Interviewer: The target is bacterial pyrimidine/purine nucleoside phosphorylase.

Target sequence: MLKVNEYFDGNVKSIGFEQKGDKATVGVMEAGHYQFNTAAPERMTVVKGALTIQLADEDEWHTYEQGQSFDVAGHSSFKLEVKTPTAYLCEFLD

Starting nanobody: QLQLVETGGGLVKPGGSLRLSCVVSGFSVDSYFMAWVRQAPGKELEWVSSIYGSIDLTYYEDSVKGRFTISTDNAKNTLYLQMSSLKPEDTAVYYCARSSSHHGSSTGGYDHWGQGTQVTVSS

Here is the predicted structure of the unmutated complex.
Amino acid sequence: MLKVNEYFDGNVKSIGFEQKGDKATVGVMEAGHYQFNTAAPERMTVVKGALTIQLADEDEWHTYEQGQSFDVAGHSSFKLEVKTPTAYLCEFLD
Amino acid sequence: QLQLVETGGGLVKPGGSLRLSCVVSGFSVDSYFMAWVRQAPGKELEWVSSIYGSIDLTYYEDSVKGRFTISTDNAKNTLYLQMSSLKPEDTAVYYCARSSSHHGSSTGGYDHWGQGTQVTVSS
Repeated sequence: MLKVNEYFDGNVKSIGFEQKGDKATVGVMEAGHYQFNTAAPERMTVVKGALTIQLADEDEWHTYEQGQSFDVAGHSSFKLEVKTPTAYLCEFLD
Repeated sequence: QLQLVETGGGLVKPGGSLRLSCVVSGFSVDSYFMAWVRQAPGKELEWVSSIYGSIDLTYYEDSVKGRFTISTDNAKNTLYLQMSSLKPEDTAVYYCARSSSHHGSSTGGYDHWGQGTQVTVSS
């Protein structure tokens, strides 16, 4: 049974799934500012909308639009500015 | 009201086993990254293990891998830490914590904590 995950008081929601051992979530973020932490490395892909992100240890912000991806190191974090509701895919990398 | 309550700590000899429980109320344990974090006397907080129960995604700190097992029971809304082959170095207060993001990590980002349960491993 698919389960809905909630973050930031429901402003971000996702559904987790697995394909042949590859674990991922598909989610939607409301407009807002967020900080996400990582345990394993992740690949984030913008499905619809845009994400503006700042990786840990970087001063620069980068905007990713529909179809673009970015990677985040494990045991790290990234800040996120979302100007319009945005759908994403998060893949957990080993 | 969100609440995390740990139980199951105690005194155990080296090589022994304990199971810690964290009963969660106010949210579904499987809907958040959950973690066990410990603090040995005079030491900083140390992340032990994390689980994202919705997809059974688990992580372990290197020194406990193969000895500790994190799990959830969604029907009881409970997080567990099964500890085996316990060593004196595992002596600490163990805390149950909920991540504020979709990941738990040793870098912080926990928004709710239990009161902790003492584990003492001594000959």

Designer: All structures and effects on binding here are a model's predictions, presumably reasonable but not measured.

Interviewer: The first round changes the binder with S100->L, H103->Q and G109->S. What happens?

Designer: They are predicted to destabilize the complex. Binder H103 originally rests against target N37, T38 and F92 and hydrogen-bonds to E42. The variant cannot be placed reliably, so the cause is unclear.

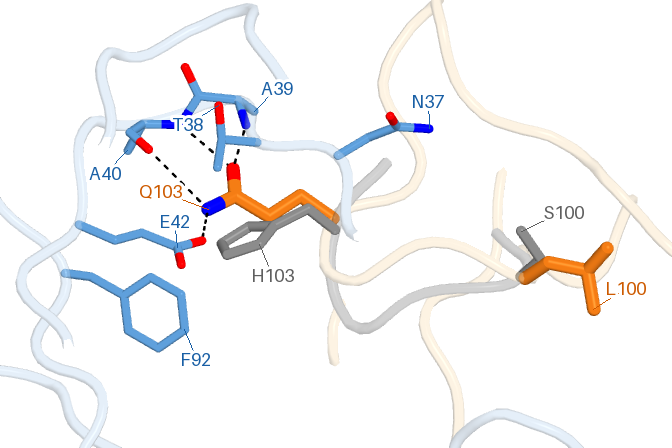
H103->Q and S100->L with target N37, T38, E42 and F92; old side chains are gray, new ones orange and target residues blue. The close-ups each come from a single predicted structure, whose polar contacts are dashed; the text follows the consensus of the predictions, so the two can differ.

Interviewer: From the start again, S31->H, L57->M and S101->H?

Designer: These too are predicted to destabilize it. Both serines only graze the target, while L57 lies against target K23 and F92. Histidines might crowd the interface, but there is no dependable pose to check.

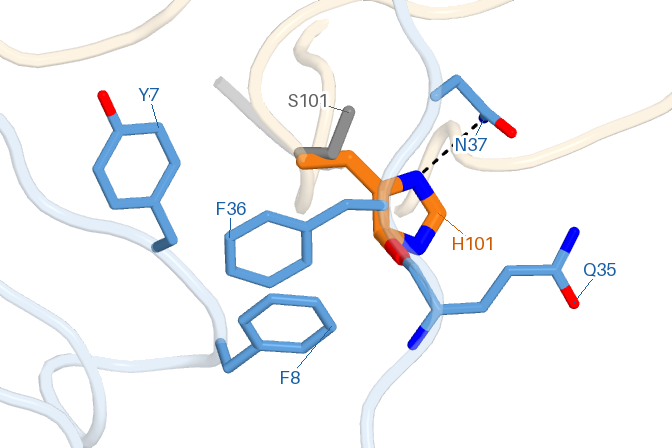
S101->H with target Y7, F8 and Q35 to N37.

Interviewer: What about S100->F, S101->Q and S106->L?

Designer: Predicted stability is about unchanged, so the start remains the current lead. The serines made little contact, whereas F100 and Q101 engage target F8, Q101 bonds to target Q35 and N37, and L106 reaches target H75. Packing lost by binder H102 and H103 may offset that.

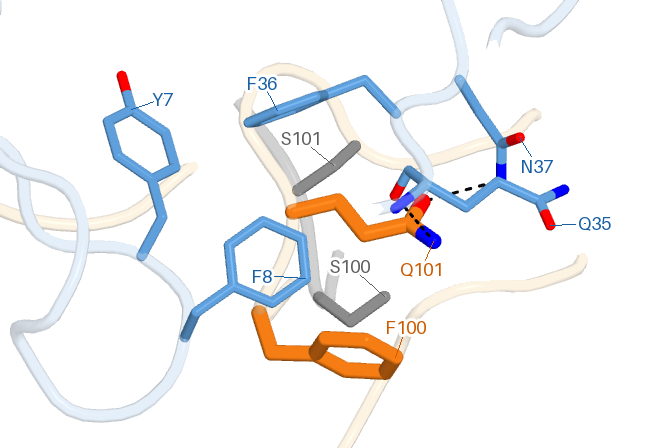
S101->Q and S100->F with target F8, Q35 and N37.

Interviewer: And Y52->L with S100->L?

Designer: The pair is predicted to stabilize the complex greatly, and becomes the current lead. L52 gives up tyrosine's hydrogen bonds to target N5 and Y7 but still touches N5, while binder F33 settles against target Y7 and F92. L100 packs against target F8 and bonds with it backbone to backbone. Better nonpolar packing may explain the gain, though neither change is isolated.

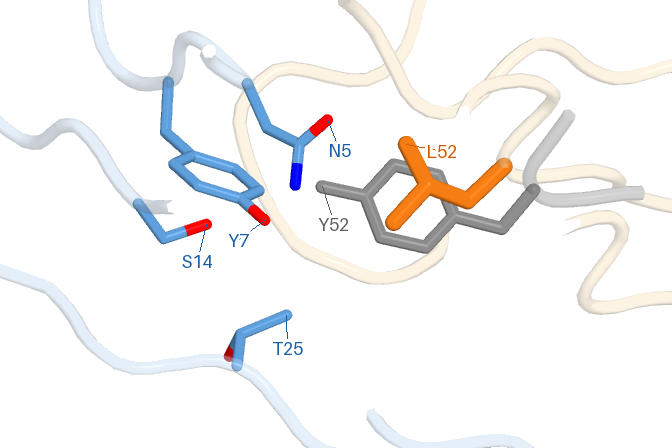
Y52->L with target N5 and Y7.

Interviewer: On that lead, L52->A and I55->L?

Designer: A large destabilization is predicted, with no trustworthy pose. L52 had contacted target N5, and I55 target G16 and K23. Shortening one and moving the other's branch point may spoil a close fit.

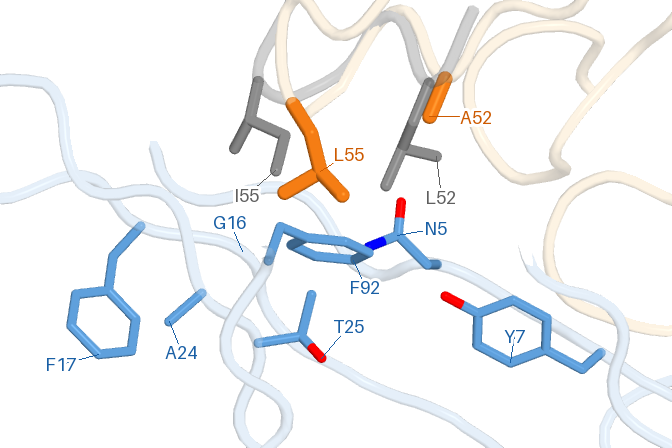
I55->L and L52->A with target N5, G16 and F17.

Interviewer: How about H103->Q, S105->V and G109->S?

Designer: They are predicted to stabilize the complex, and all three carry forward. Q103 trades histidine's contact with target N37 for hydrogen bonds to E42 and the backbone of A39 and A40. V105 covers target N37 to A39, where serine only brushed N37, and S109 makes no lasting contact. Two of these changes appeared in round one, so context seems to matter.

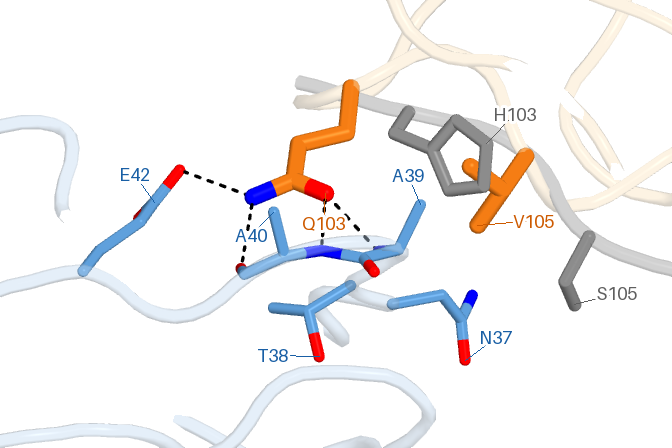
H103->Q and S105->V with target N37 to A40 and E42.

Interviewer: Next, L57->F and L100->I?

Designer: The prediction is a destabilized complex. F57 adds target K23 and A40 to its F92 contact, and I100 holds target F8 as leucine did. However, binder V105 and S106 lose their packing against target N37, which may outweigh the additions.

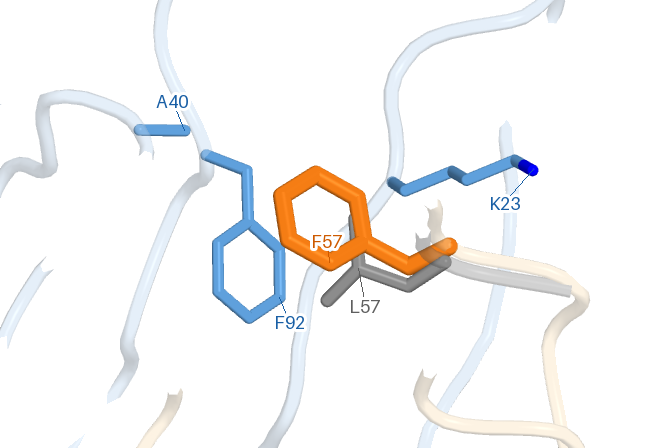
L57->F with target K23, A40 and F92.

Interviewer: What do L57->R and Y59->R do?

Designer: They are predicted to destabilize it severely, leaving the pose uncertain. The old side chains covered target F92, A39 and A40, a nonpolar surface that probably suits charged groups poorly.

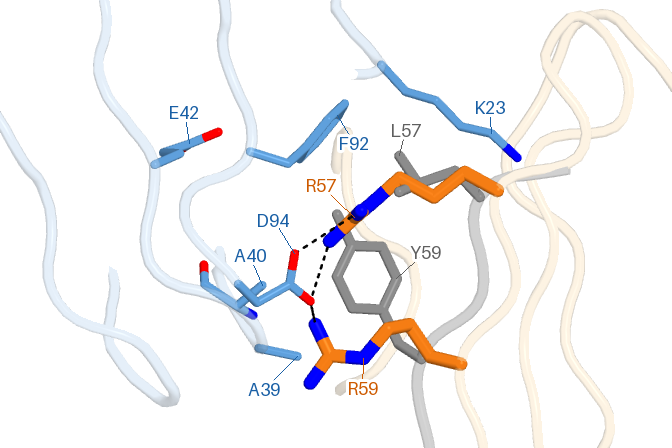
Y59->R and L57->R with target K23, A39, A40 and F92.

Interviewer: And L100->K with Q103->H?

Designer: That pair is expected to destabilize the complex. K100 keeps the backbone bond to target F8 but loses the packing. H103 still bonds to target E42, but not to the backbone of A39 and A40. Either loss could matter.

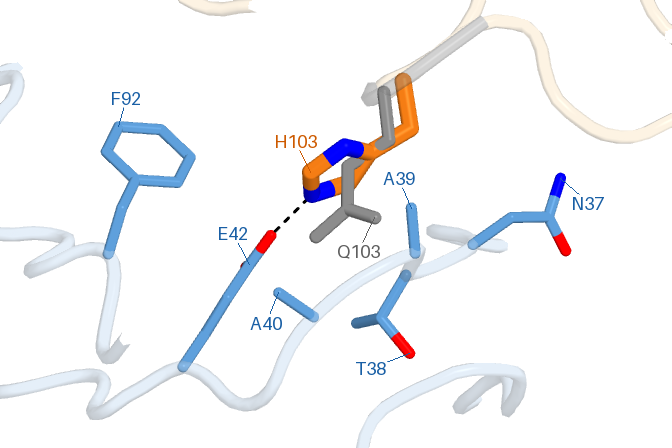
Q103->H with target A39, A40, E42 and F92.

Interviewer: S31->T and L52->T?

Designer: Strong destabilization is predicted. T31 loses serine's hydrogen bond to the target V4 backbone, and T52 replaces packing against target N5 with a hydrogen bond. A new polar bond must compete with water, so it may not repay the lost packing.

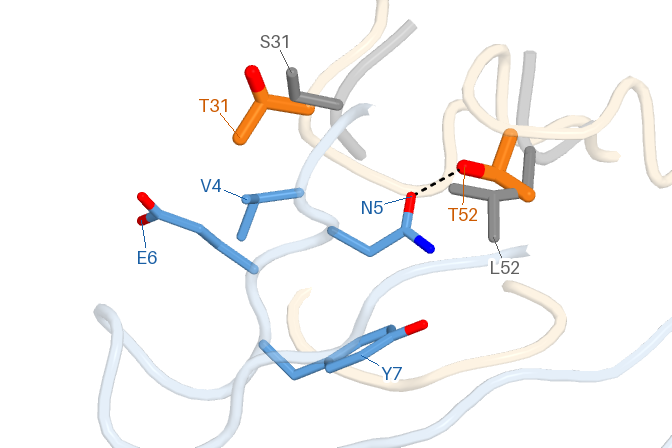
S31->T and L52->T with target V4 to Y7.

Interviewer: What about L57->Q, L100->W and S101->D?

Designer: Together they are predicted to destabilize the complex. Q57 and W100 retain their predecessors' contacts, while D101 leaves target F8 to bond with N37. Binder H102 also loses target F92. No single cause stands out.

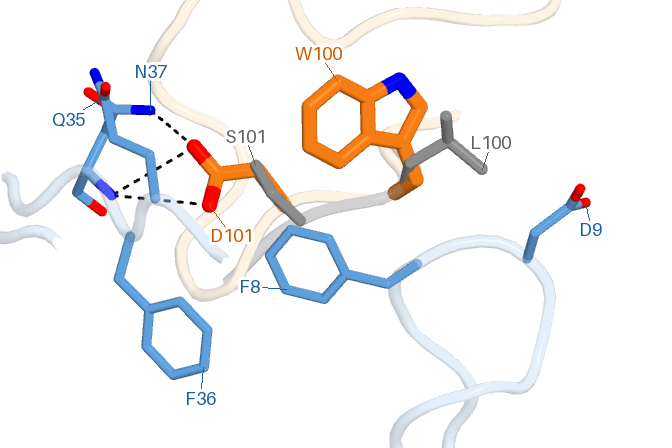
S101->D and L100->W with target F8 and N37.

Interviewer: Then L52->Y, L100->E and Q103->H?

Designer: The model predicts a sharply destabilized complex and finds no reliable pose. Two changes restore starting residues, and the third puts a charge where leucine lay against target F8. Repulsion from neighboring target D9 is possible.

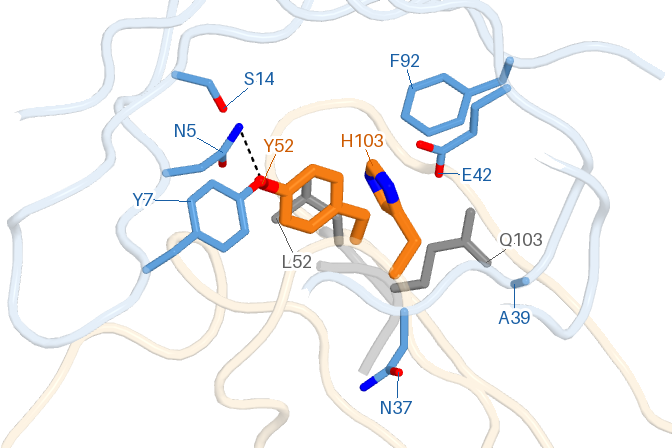
Q103->H and L52->Y with target N5, Y7, A39 and E42.

Interviewer: How do Y32->L and L100->V fare?

Designer: They are predicted to destabilize it. Y32 packed against and hydrogen-bonded to target E6, which L32 hardly reaches. V100 keeps the backbone bond to target F8 but seems too short to pack there.

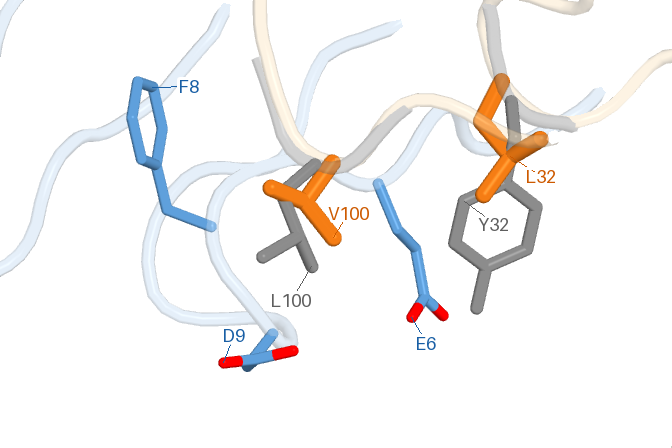
L100->V and Y32->L with target E6, F8 and D9.

Interviewer: Y59->H, Q103->R and D111->Y?

Designer: The complex is predicted to be greatly destabilized. R103 forms a salt bridge with target E42, and Y111 removes a like charge near target D9. Yet H59 loses target A40, R103 lacks glutamine's bonds to the target backbone, and neighboring binder residues lose packing. Charge matching apparently cannot make up for fit here.

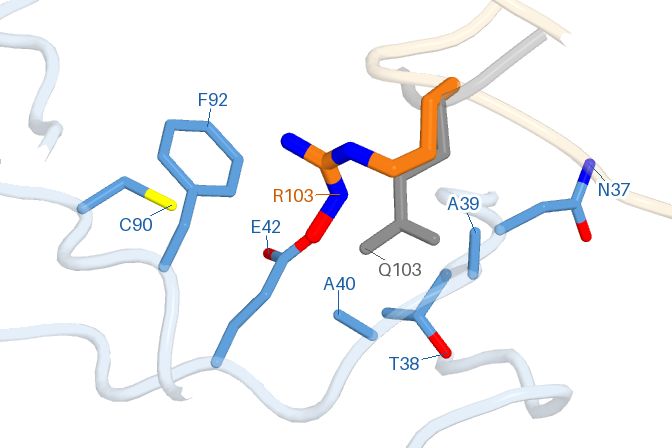
Q103->R with target T38, A39, E42 and F92.

Interviewer: What about L100->I with G108->S?

Designer: This is predicted to stabilize the complex, and becomes the current lead. The contacts don't explain it: I100 meets target F8 as leucine did, and position 108 still has no steady partner. Serine might restrain the loop more than glycine does.

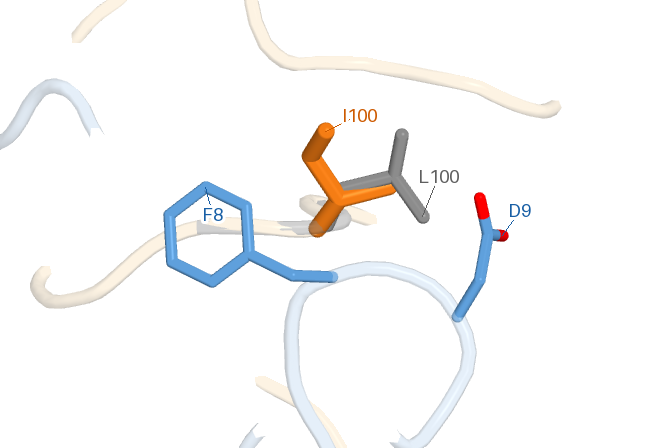
L100->I with target F8 and D9.

Interviewer: From there, F33->R and I55->N?

Designer: They are predicted to destabilize it heavily, and no clear pose emerges. F33 lay against target Y7 and I55 against target G16, so polar replacements probably sacrifice useful nonpolar contact.

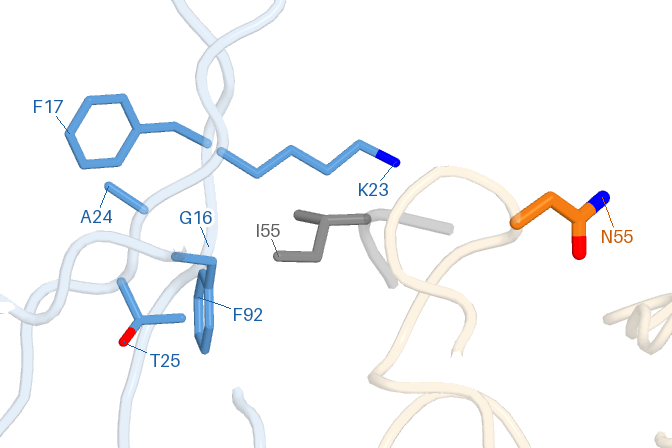
I55->N, laid onto the earlier design's pose, with target G16, F17 and K23.

Interviewer: And Y32->M with V105->E?

Designer: Marked destabilization is the prediction. M32 only skims target E6, where tyrosine packed. E105 gains a hydrogen bond to target H75 but leaves N37 and T38, plausibly a poor trade.

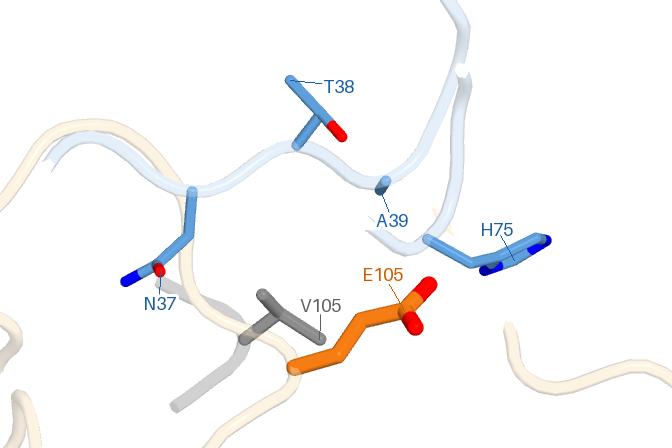
V105->E with target N37, T38, A39 and H75.

Interviewer: Y32->P and S101->R?

Designer: These are expected to destabilize the complex greatly. R101 keeps serine's contacts and adds target N37, but P32 scarcely meets target E6, and binder Y59 and Q103 lose contacts with target A39. Proline may also distort its loop.

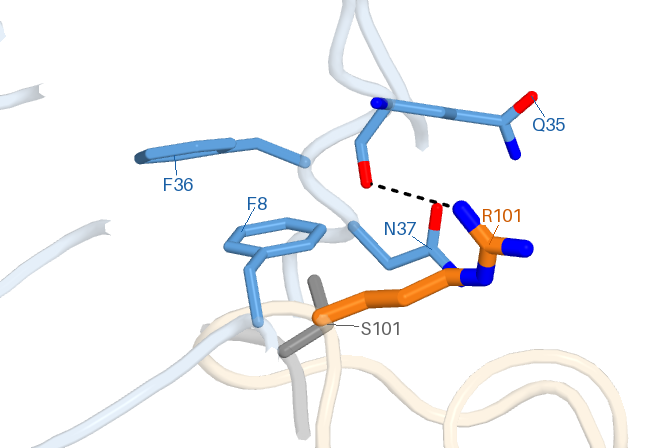
S101->R with target F8, Q35 and N37.

Interviewer: What of Y59->I and S101->L?

Designer: Again, a large destabilization is predicted. I59 keeps target A39 but loses A40, L101 loses serine's bond to the target Q35 backbone, and binder I100 stops packing against target F8. Leucine may be competing for that ring.

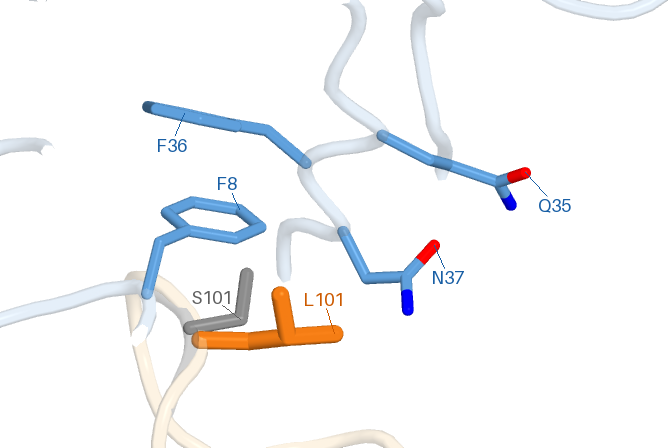
S101->L with target F8, Q35 and N37.

Interviewer: Which design comes out best?

Designer: The one from round fifteen, carrying Y52->L, S100->I, H103->Q, S105->V, G108->S and G109->S. Its interface is modelled with confidence, and its complex is predicted to be far more stable than the starting one.

Final sequence: QLQLVETGGGLVKPGGSLRLSCVVSGFSVDSYFMAWVRQAPGKELEWVSSILGSIDLTYYEDSVKGRFTISTDNAKNTLYLQMSSLKPEDTAVYYCARSISHQGVSTSSYDHWGQGTQVTVSS

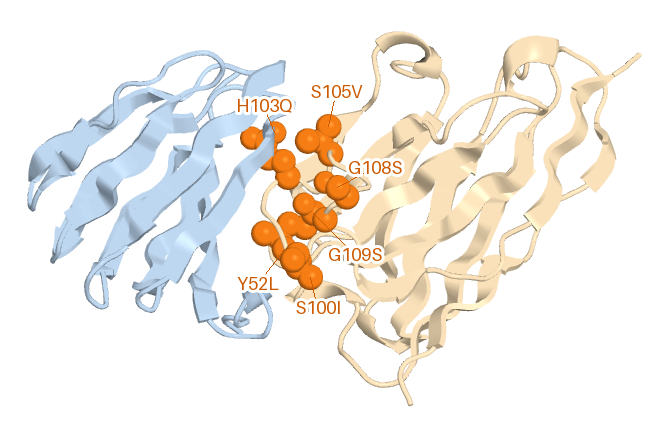
The whole final complex, with the target pale blue, the binder pale orange and side chains that differ from the start as orange spheres.

Interviewer: So what does this target want from a binder?

Designer: In CDR3, the predictions favor isoleucine or leucine at 100, packing against target F8 beside a backbone hydrogen bond. They favor a small serine at 101, H102 and Q103 bonding to target E42, with Q103 also reaching the A39 and A40 backbone, and valine at 105 over target N37 to A39.

In CDR1 and CDR2, they favor aromatic rings at 32, 33 and 59, against target E6, Y7 and the A39 and A40 pair respectively. Branched nonpolar residues suit 52, 55 and 57, against target N5, G16 and F92.

They disfavor charges at the nonpolar contacts, shorter residues at 52, losing either tyrosine, and new contacts that cost neighbors theirs. Because the changes always come in groups, each single-position preference remains an inference.